Mutating an antibody against ribosomal protein bL17

The target is bL17, a protein of the large subunit of the bacterial ribosome. The site is mostly helical and rich in positive charge, with a loop at one edge. The binder is an antibody Fv, made of a heavy and a light variable domain. All structures and binding outcomes described here come from prediction, and none has been measured.

Target sequence: MYHYKLGRRKDHREAMLRNLVTSLLKEGKIITTEARGKSAKAVAEKLITLAKNDTLHNRRQALAYLYEENVVRKLFKEIGPKYADRPGGYTRIVKIGPRRGDGAMMVLVELL

Starting design: VH: QVQLVESGPGRVKPSQTLSLTCTVSGDSVSSSNIWWNWIRQPAGKELEWIGRIFESTTTQYNPSLKSRVTISVDRSKNEFSLTLNSVTAADTAVYFCGRSTTDISIQYWGQGTLVTVSS VL: AIQMTQSPSTLSASVGDRVTITCRASQDIMREVAWYQQKPGKAPKLLIYDASKLASGVPTRFSGSGSGTEFTLTISSLQPDDFASYYCQQDFTGTTFGRGTKVEIK

Predicted complex (target, then binder):
């Protein structure tokens, strides 16, 4: 069924992005394809900006996106405070080179 | 083993500034993911959190004390300090320093030092 | 600021008793609660963090539970070493301690 497959494909793509962002915030860095890396960087930076104001509302927004409660706690208790005086640009993206097999451009995305 | 030791004067006159130092051993005041806390307890009363500092830069203060409190770090001596301005008798308490992380509440405490505010 | 209302203020108990101490937060604080034991002239000792997680070296007779606004510390079988004061702490927005519960020998 085309609609079911398209919905599953969109859901799979969104779930992968949520996993990448959760891992980036948890580990401080990820290695992924360039397109996924740019998307993960954008979302992670929005979440870091959110975490500068530790409120129940903001915690619930982060919990709705991130898969791990420990990562949400880290976001609000550690990452947000670390970047409190920086208006943005909390991550960097660095090209590593093409992946063996399919040649996809791989990148490193890391917290500064 | 992480150890914290408070030091400073035992007595401060009213309207003056209270200054305390916490000397840290077995860890660095610059360690990642560590909050360095000040807490006080008047005799027979509840614990009151004063404030904390994260990675030598970011501070959080108890709103009731914020106008009078400064917390800072001396990396060369591996110490962090409390300054409380314009003290009164209500500031008489045992003062503790404490170490917490992003995951664990205050696990390491100093032994405490009594500060008396009197003429 | 978030208030922590701790009860009872004093509790008389005998060795072997089950002891329960309660803290109520003035707003939903999820699981951001710690419990401390304090003996006279000593610094507090962390017992429980994140509402229910046992700190290293703390006996298993201590347990914590709750989320949202209601939290409990339980001592399943009181021992002589457990006569002390106990404090809850919220760490959600800043930090606030409860007023404490003194557990005394009956």
């Amino acid at each position: 069924m085309y609609h079911y497959k398209l919905g599953r494909r969109k859901d799979h793509r969104e779930a992968m992005l949520r996993n990448l962002v959760t891992s980036l915030l948890k580990e401080g860095k990820i290695i992924t394809t360039e397109a996924r890396g740019k998307s993960a960087k954008a979302v992670a930076e929005k979440l870091i900006t959110l975490a500068k104001n530790d409120t129940l509302h903001n915690r619930r927004q982060a919990l709705a996106y991130l898969y791990e409660e420990n990562v949400v706690r880290k976001l609000f208790k550690e990452i947000g405070p670390k970047y409190a005086d920086r208006p943005g640009g909390y991550t960097r993206i660095v090209k590593i080179g093409p992946r063996r097999g399919d040649g996809a451009m791989m990148v490193l995305v890391e917290l500064l | 083993q992480v150890q914290l030791v408070e030091s400073g004067p035992g007595r401060v006159k009213p309207s003056q500034t209270l200054s305390l130092t916490c000397t840290v051993s077995g860890d660095s005041v610059s360690s990642s993911n560590i909050w360095w806390n000040w807490i006080r307890q008047p005799a027979g009363k509840e614990l009151e959190w004063i404030g904390r500092i994260f990675e030598s830069t970011t501070t959080q203060y108890n709103p009731s004390l914020k106008s009078r409190v400064t917390i800072s770090v001396d990396r060369s001596k591996n110490e962090f300090s409390l300054t409380l301005n314009s003290v009164t008798a209500a500031d008489t308490a045992v003062y503790f320093c404490g170490r917490s992380t992003t995951d664990i509440s205050i696990q390491y405490w100093g032994q405490g030092t009594l500060v008396t505010v009197s003429s | 600021a978030i208030q922590m209302t701790q009860s009872p203020s004093t509790l008389s108990a005998s060795v072997g008793d089950r002891v329960t101490i309660t803290c109520r937060a003035s707003q939903d604080i999820m699981r951001e609660v710690a419990w401390y034991q304090q003996k006279p002239g000593k610094a507090p000792k962390l017992l429980i963090y994140d509402a229910s997680k046992l700190a290293s070296g703390v006996p298993t007779r201590f347990s914590g539970s709750g989320s949202g606004t209601e939290f409990t510390l339980t001592i399943s079988s009181l021992q002589p070493d457990d006569f002390a004061s106990y404090y809850c702490q919220q760490d959600f927005t800043g930090t606030t301690f409860g007023r404490g519960t003194k557990v005394e020998i009956k």

Residues are numbered sequentially along each chain, not by an antibody numbering scheme. Binder residues are labelled heavy or light.

The target's helices contribute basic residues (Arg59, Arg60, Arg73, Lys74, Lys77 and Lys82), nonpolar ones (Leu56, Leu63 and Pro81), the polar Asn70 and the acidic Glu78. Its loop adds Asp54 and Thr55. In the starting model, the heavy chain lies over the target's Arg73 to Lys82, while the light chain covers Leu56 to Leu63 and reaches across to Arg73 and Lys77. Each variant is made from the running best, initially the starting design, and compared with it.

Variant 1. The mutation is light Phe92 to Ile, in CDR-L3, where the phenyl ring rests against the target's Leu56 and Arg59. The variant ranks worse and is set aside. Prediction gives no reliable placement for it, so its contacts cannot be described. Isoleucine is hydrophobic too, but it is smaller and branches near the backbone, and may be unable to replace the broad face of a ring.

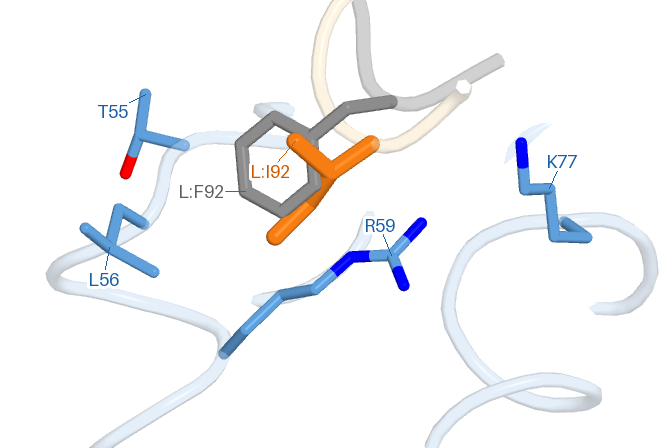
Light Phe92 to Ile is shown with the old side chain in gray, the new one in orange, and the target's Thr55, Leu56, Arg59 and Lys77 in blue. Here and below, any dashes link polar atoms that lie close in one sampled model; a bond that most other predictions lack is treated as absent in the text.

Variant 2. Light Lys53, a CDR-L2 residue with no consistent target contact, changes to Thr. The variant ranks about level with the running best and is not kept. Threonine makes no consistent contact either. Removing a positive charge might seem helpful against a basic site, but this one is probably too far from the interface to matter.

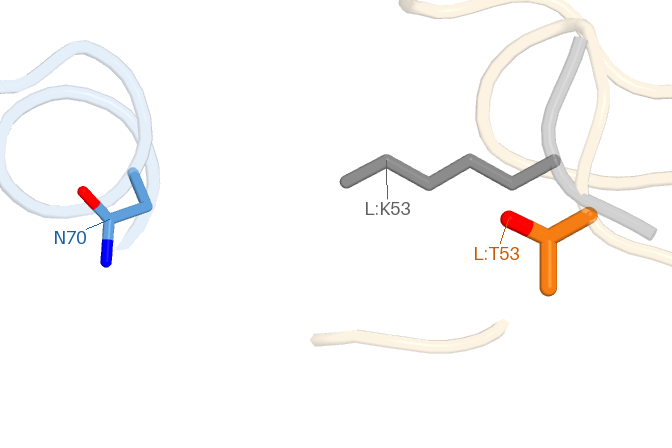
Light Lys53 to Thr is shown with the target's Asn70.

Variant 3. Light Phe92 to Glu puts an acid in place of the ring that covers the target's Leu56 and Arg59. This variant scores far below the running best, which stays as it is. Its position on the target is too uncertain to read contacts from. Glutamate could in principle pair with arginine, but it offers leucine little, and the cost of stripping water from a charge at a nonpolar patch may outweigh any attraction.

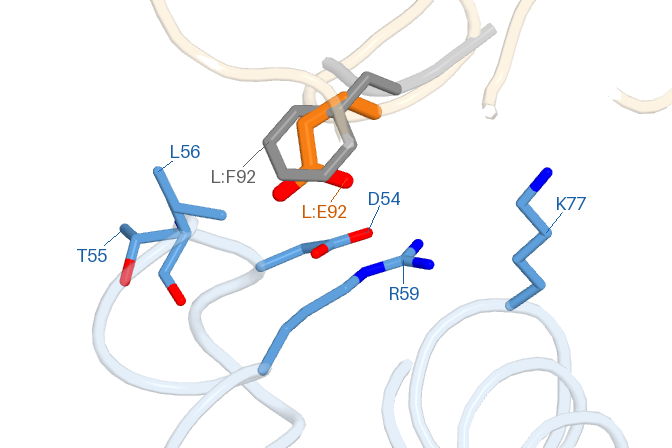
Light Phe92 to Glu is shown with the target's Asp54, Thr55, Leu56, Arg59 and Lys77.

Variant 4. In CDR-L1, light Asp28 to Thr replaces a residue that has no regular partner on the target in the starting model. The ranking is essentially unchanged, and Asp28 stays. Threonine also finds no partner, which suggests that the position contributes little at this stage.

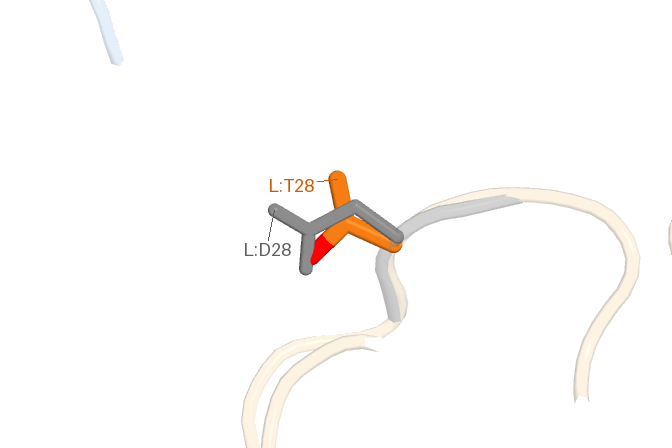
Light Asp28 to Thr is shown with the old binder laid onto the new pose, and no target residue is near enough to be drawn.

Variant 5. The mutation is heavy Phe54 to Lys, in CDR-H2, where the ring lies against the target's Pro81 and Lys82. The variant is expected to be a weaker binder and is dropped. Lysine leans on the target's Glu78 and forms a salt bridge with it, and heavy Thr102 gains a hydrogen bond to the same residue. However, the ring's contacts are gone, and heavy Trp35 loses touch with the target's Pro81. An exposed ion pair apparently does not repay the lost nonpolar contact.

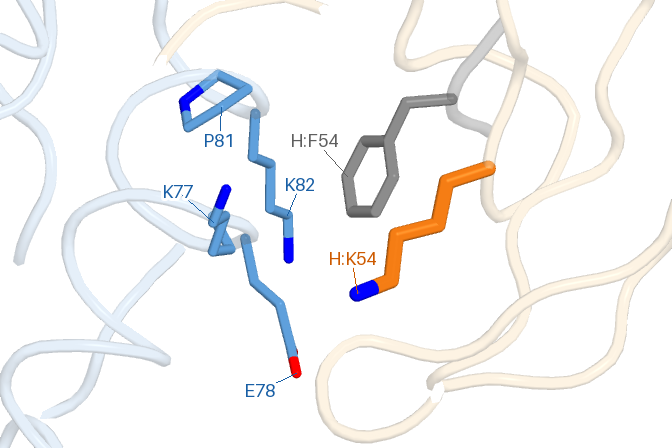
Heavy Phe54 to Lys is shown with the target's Lys77, Glu78, Pro81 and Lys82.

Variant 6. Heavy Asn33 to Ser, in CDR-H1, comes together with light Arg31 to Gly, in CDR-L1. The asparagine only grazes the target's Glu78, and the arginine has no lasting target contact. The pair ranks about the same as the running best, and neither is carried forward. Serine still grazes Glu78, and glycine remains out of contact. Both mutations may be neutral, although opposing effects could have cancelled.

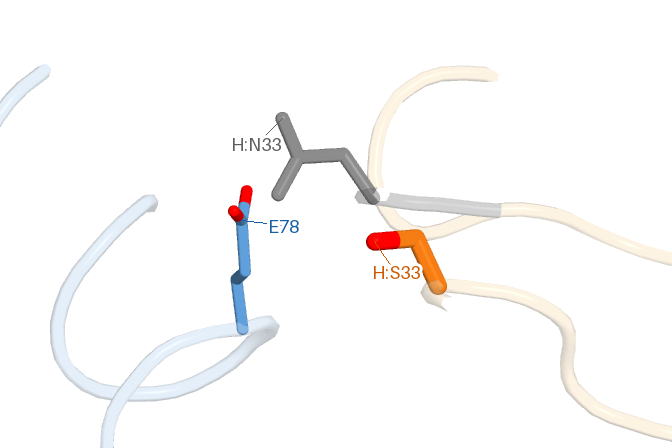
Heavy Asn33 to Ser is shown with the target's Glu78.

Variant 7. Heavy Asn33 to Gly removes the side chain that brushes the target's Glu78. The variant ranks higher and becomes the running best. Glycine itself makes only marginal contact with Glu78, but heavy Thr102, in CDR-H3, now presses against the target's Arg73 and hydrogen-bonds to Glu78. The benefit is probably indirect: glycine may supply room or backbone freedom, beyond what serine offers, that lets the neighbouring loop settle.

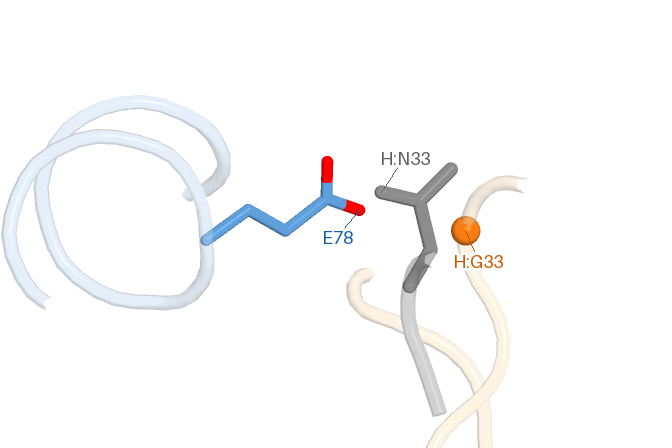
Heavy Asn33 to Gly is shown with the target's Glu78.

Variant 8. Light Asp91, in CDR-L3, changes to Gly. In the running best it holds the target's Lys77 by a salt bridge and a backbone hydrogen bond. The variant scores on a par with the running best, so Asp91 remains. Glycine loses the salt bridge but keeps the backbone bond, and heavy Ile104 gains contact with Lys77. Meanwhile, light Phe92 loses a backbone hydrogen bond to the target's Arg59, and light Arg31 comes near the similarly charged target Arg73. These shifts may balance out, or the salt bridge may be worth little.

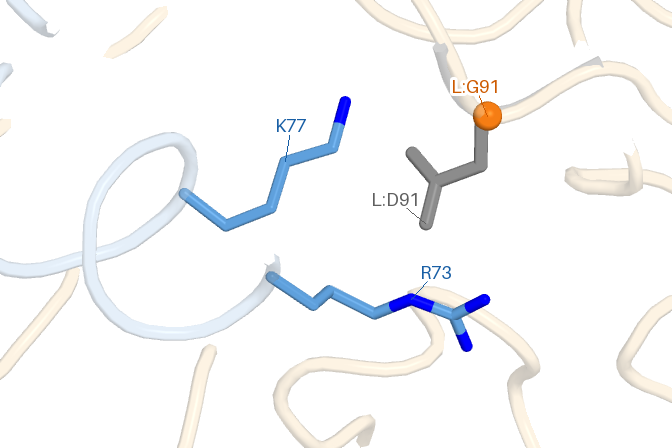
Light Asp91 to Gly is shown with the target's Arg73 and Lys77.

Variant 9. Light Glu32 to Ala removes a CDR-L1 carboxylate that forms salt bridges with the target's Arg59, Arg73 and Lys77. The ranking hardly moves, and the mutation is not adopted. Alanine has no persistent contact with the target, so the contacts do not explain the result. One possibility is that these ion pairs return only about as much as it costs to take their charges out of water.

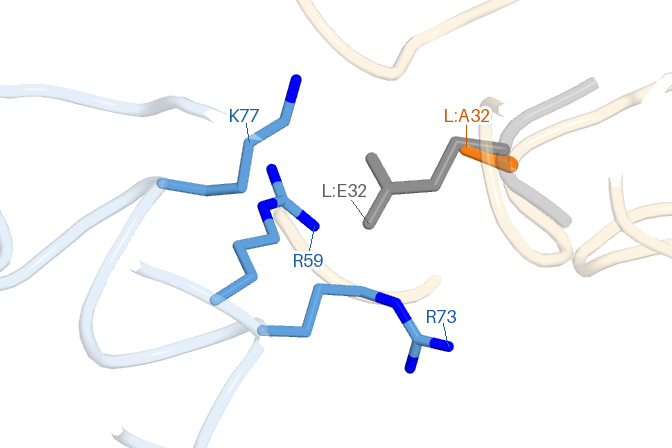
Light Glu32 to Ala is shown with the target's Arg59, Arg73 and Lys77.

Variant 10. The mutation is heavy Phe54 to Arg. In the running best, which carries heavy Gly33, the ring sits against the target's Glu78. The variant ranks lower and is discarded. Arginine keeps that contact and adds a hydrogen bond to the backbone of Glu78. As with lysine, a new polar interaction brings no net gain, perhaps because a positive charge is poorly suited to a spot flanked by the target's Lys77 and Lys82.

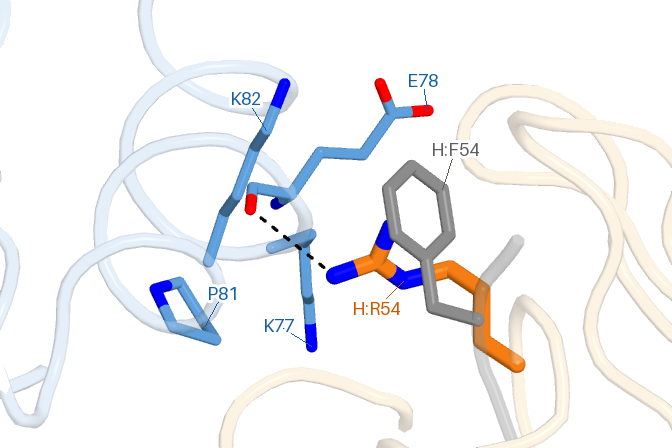
Heavy Phe54 to Arg is shown with the target's Lys77, Glu78, Pro81 and Lys82.

Variant 11. Heavy Phe54 to Leu exchanges the ring beside the target's Glu78 for a smaller aliphatic group. The variant is expected to be a stronger binder, and it takes over as the running best. Leucine nestles against both Glu78 and Lys82 of the target, although heavy Glu55 now lies near the negative charge of Glu78. Charged side chains have nonpolar stems, and leucine probably fits these better than the rigid ring does, without adding a charge as lysine and arginine do.

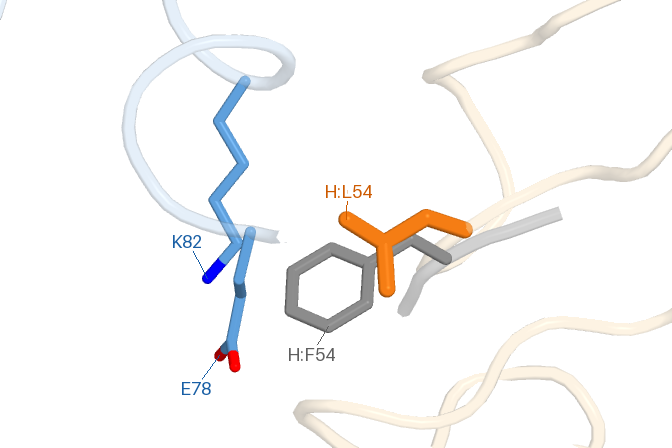
Heavy Phe54 to Leu is shown with the target's Glu78 and Lys82.

Variant 12. Heavy Leu54 to Phe is combined with heavy Glu55 to Ser. The leucine contacts the target's Glu78 and Lys82, while the glutamate lies near Glu78 and forms a salt bridge with Lys82. The variant scores below the running best, and both mutations are dropped. Phenylalanine only skims those target residues, and serine just reaches Lys82. Heavy Thr102 loses its side-by-side contact with the target's Arg73 and its hydrogen bond to Glu78, though light Mel30's position shifts in the binder's favor, with Met30 now touching the target's Leu63. The decline agrees with the earlier preference for leucine, but the share due to serine cannot be separated.

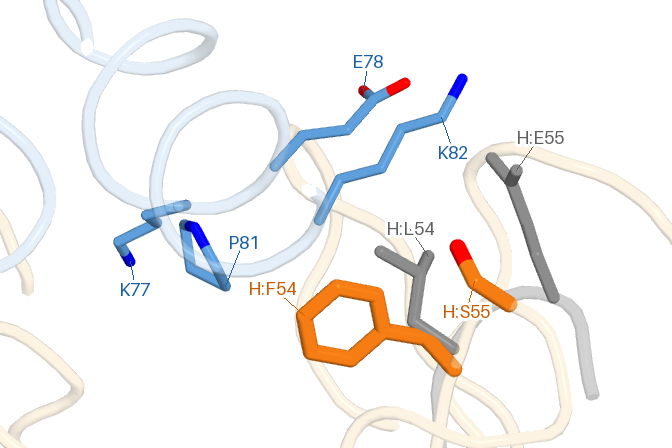
Heavy Leu54 to Phe and heavy Glu55 to Ser are shown with the target's Lys77, Glu78, Pro81 and Lys82.

Variant 13. Heavy Ser56 to Ala removes a hydroxyl from a CDR-H2 residue that does not regularly reach the target. The variant ranks much as the running best does and is not retained. Alanine also stays clear of the target, so the interface probably has no use for the hydroxyl.

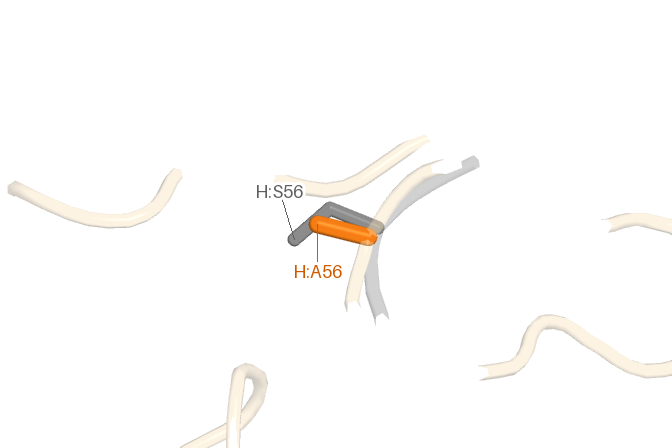
Heavy Ser56 to Ala is shown, with no target residue close enough to be drawn.

Variant 14. Heavy Asp103 to Phe, in CDR-H3, is paired with light Gly94 to Leu, in CDR-L3. The aspartate makes only glancing contact with the target's Arg73, and the glycine has no stable contact. The variant ranks better, and both mutations enter the running best. The new ring lies against the target's Asn70 and Arg73, the leucine stays off the target, and heavy Thr102 gives up its contact with the target's Lys77. Aromatic rings pair well with the flat, charged end of arginine, which makes heavy Phe103 a plausible contributor. Neither mutation is tested alone, however, and light Leu94 could act through loop shape.

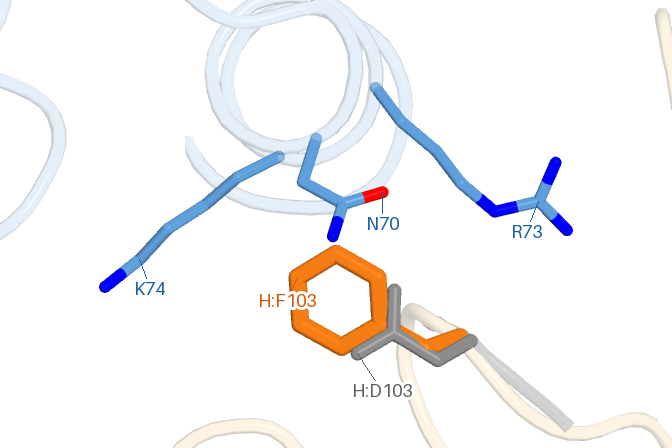
Heavy Asp103 to Phe is shown with the target's Asn70, Arg73 and Lys74.

Variant 15. The mutations are heavy Glu55 to Trp and light Phe92 to Gln. The glutamate sits near the target's Glu78 and pairs with Lys82. The phenylalanine now covers the target's Thr55, Leu56 and Arg59, with a backbone hydrogen bond to Arg59. The variant ranks far lower, leaving the running best in place. Tryptophan touches and hydrogen-bonds to Glu78, but the salt bridge with Lys82 is gone. Glutamine keeps the Arg59 contacts while leaving Thr55 and Leu56. Heavy Trp35 gains contact with the target's Lys77 and heavy Arg52 moves away from it, but heavy Leu54 loses the target's Lys82, and light Glu32 loses its salt bridge to the target's Arg73. Loss of the ring fits the earlier results at light 92, though either mutation may contribute.

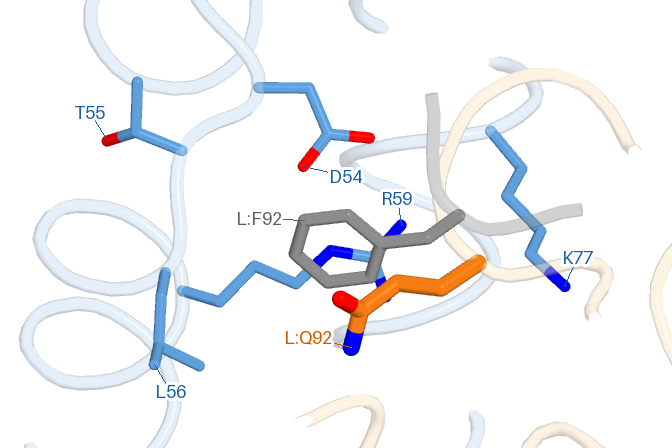
Light Phe92 to Gln is shown with the target's Asp54, Thr55, Leu56, Arg59 and Lys77.

Variant 16. Light Phe92 to Ser, made alone, puts a small polar group where the ring covers the target's Thr55, Leu56 and Arg59. The variant is predicted to be a weaker binder and is not kept. Only the backbone hydrogen bond to Arg59 survives at this position. Light Met30 also loses the target's Leu56, heavy Thr102 shifts its packing from the target's Arg73 to Lys77, and heavy Arg52 moves away from Lys77. The ring probably both covers this patch and steadies the contacts around it.

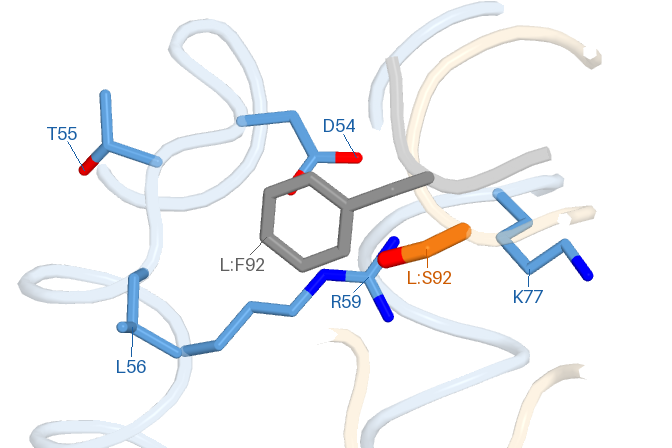
Light Phe92 to Ser is shown with the target's Asp54, Thr55, Leu56, Arg59 and Lys77.

The best design overall is variant 14, which carries heavy Asn33 to Gly, heavy Phe54 to Leu, heavy Asp103 to Phe and light Gly94 to Leu. It ranks far above the starting design, and its interface is predicted with confidence.

Final design: VH: QVQLVESGPGRVKPSQTLSLTCTVSGDSVSSSGIWWNWIRQPAGKELEWIGRILESTTTQYNPSLKSRVTISVDRSKNEFSLTLNSVTAADTAVYFCGRSTTFISIQYWGQGTLVTVSS VL: AIQMTQSPSTLSASVGDRVTITCRASQDIMREVAWYQQKPGKAPKLLIYDASKLASGVPTRFSGSGSGTEFTLTISSLQPDDFASYYCQQDFTLTTFGRGTKVEIK

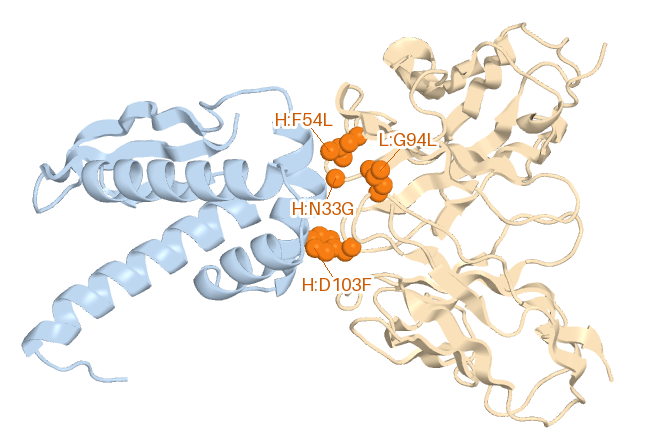
The whole final complex is shown with the target in pale blue, the binder in pale orange, and the side chains that differ from the start as orange spheres.

Although this site is basic, the predictions favor well-fitted nonpolar side chains at its main contact points. Light 92 needs the phenyl ring over the target's Thr55, Leu56 and Arg59, with light Met30 alongside, and every variant that replaces it ranks lower. Heavy 54 does best with leucine against the target's Glu78 and Lys82. Glycine is favored at heavy 33, where it seems to help heavy Thr102 engage the target's Arg73 and Glu78. A ring at heavy 103, against the target's Asn70 and Arg73, is supported only in combination with light Leu94.

Acidic residues complete the modelled interface: light Asp28, Glu32, Asp50 and Asp91, and heavy Glu55, all pair with basic target residues. Yet light Glu32 and Asp91 can each be removed with little predicted effect, so a salt bridge here is not necessarily an anchor. The predictions argue against a positive charge at heavy 54, and against trading the ring at light 92 for a smaller, polar or acidic side chain.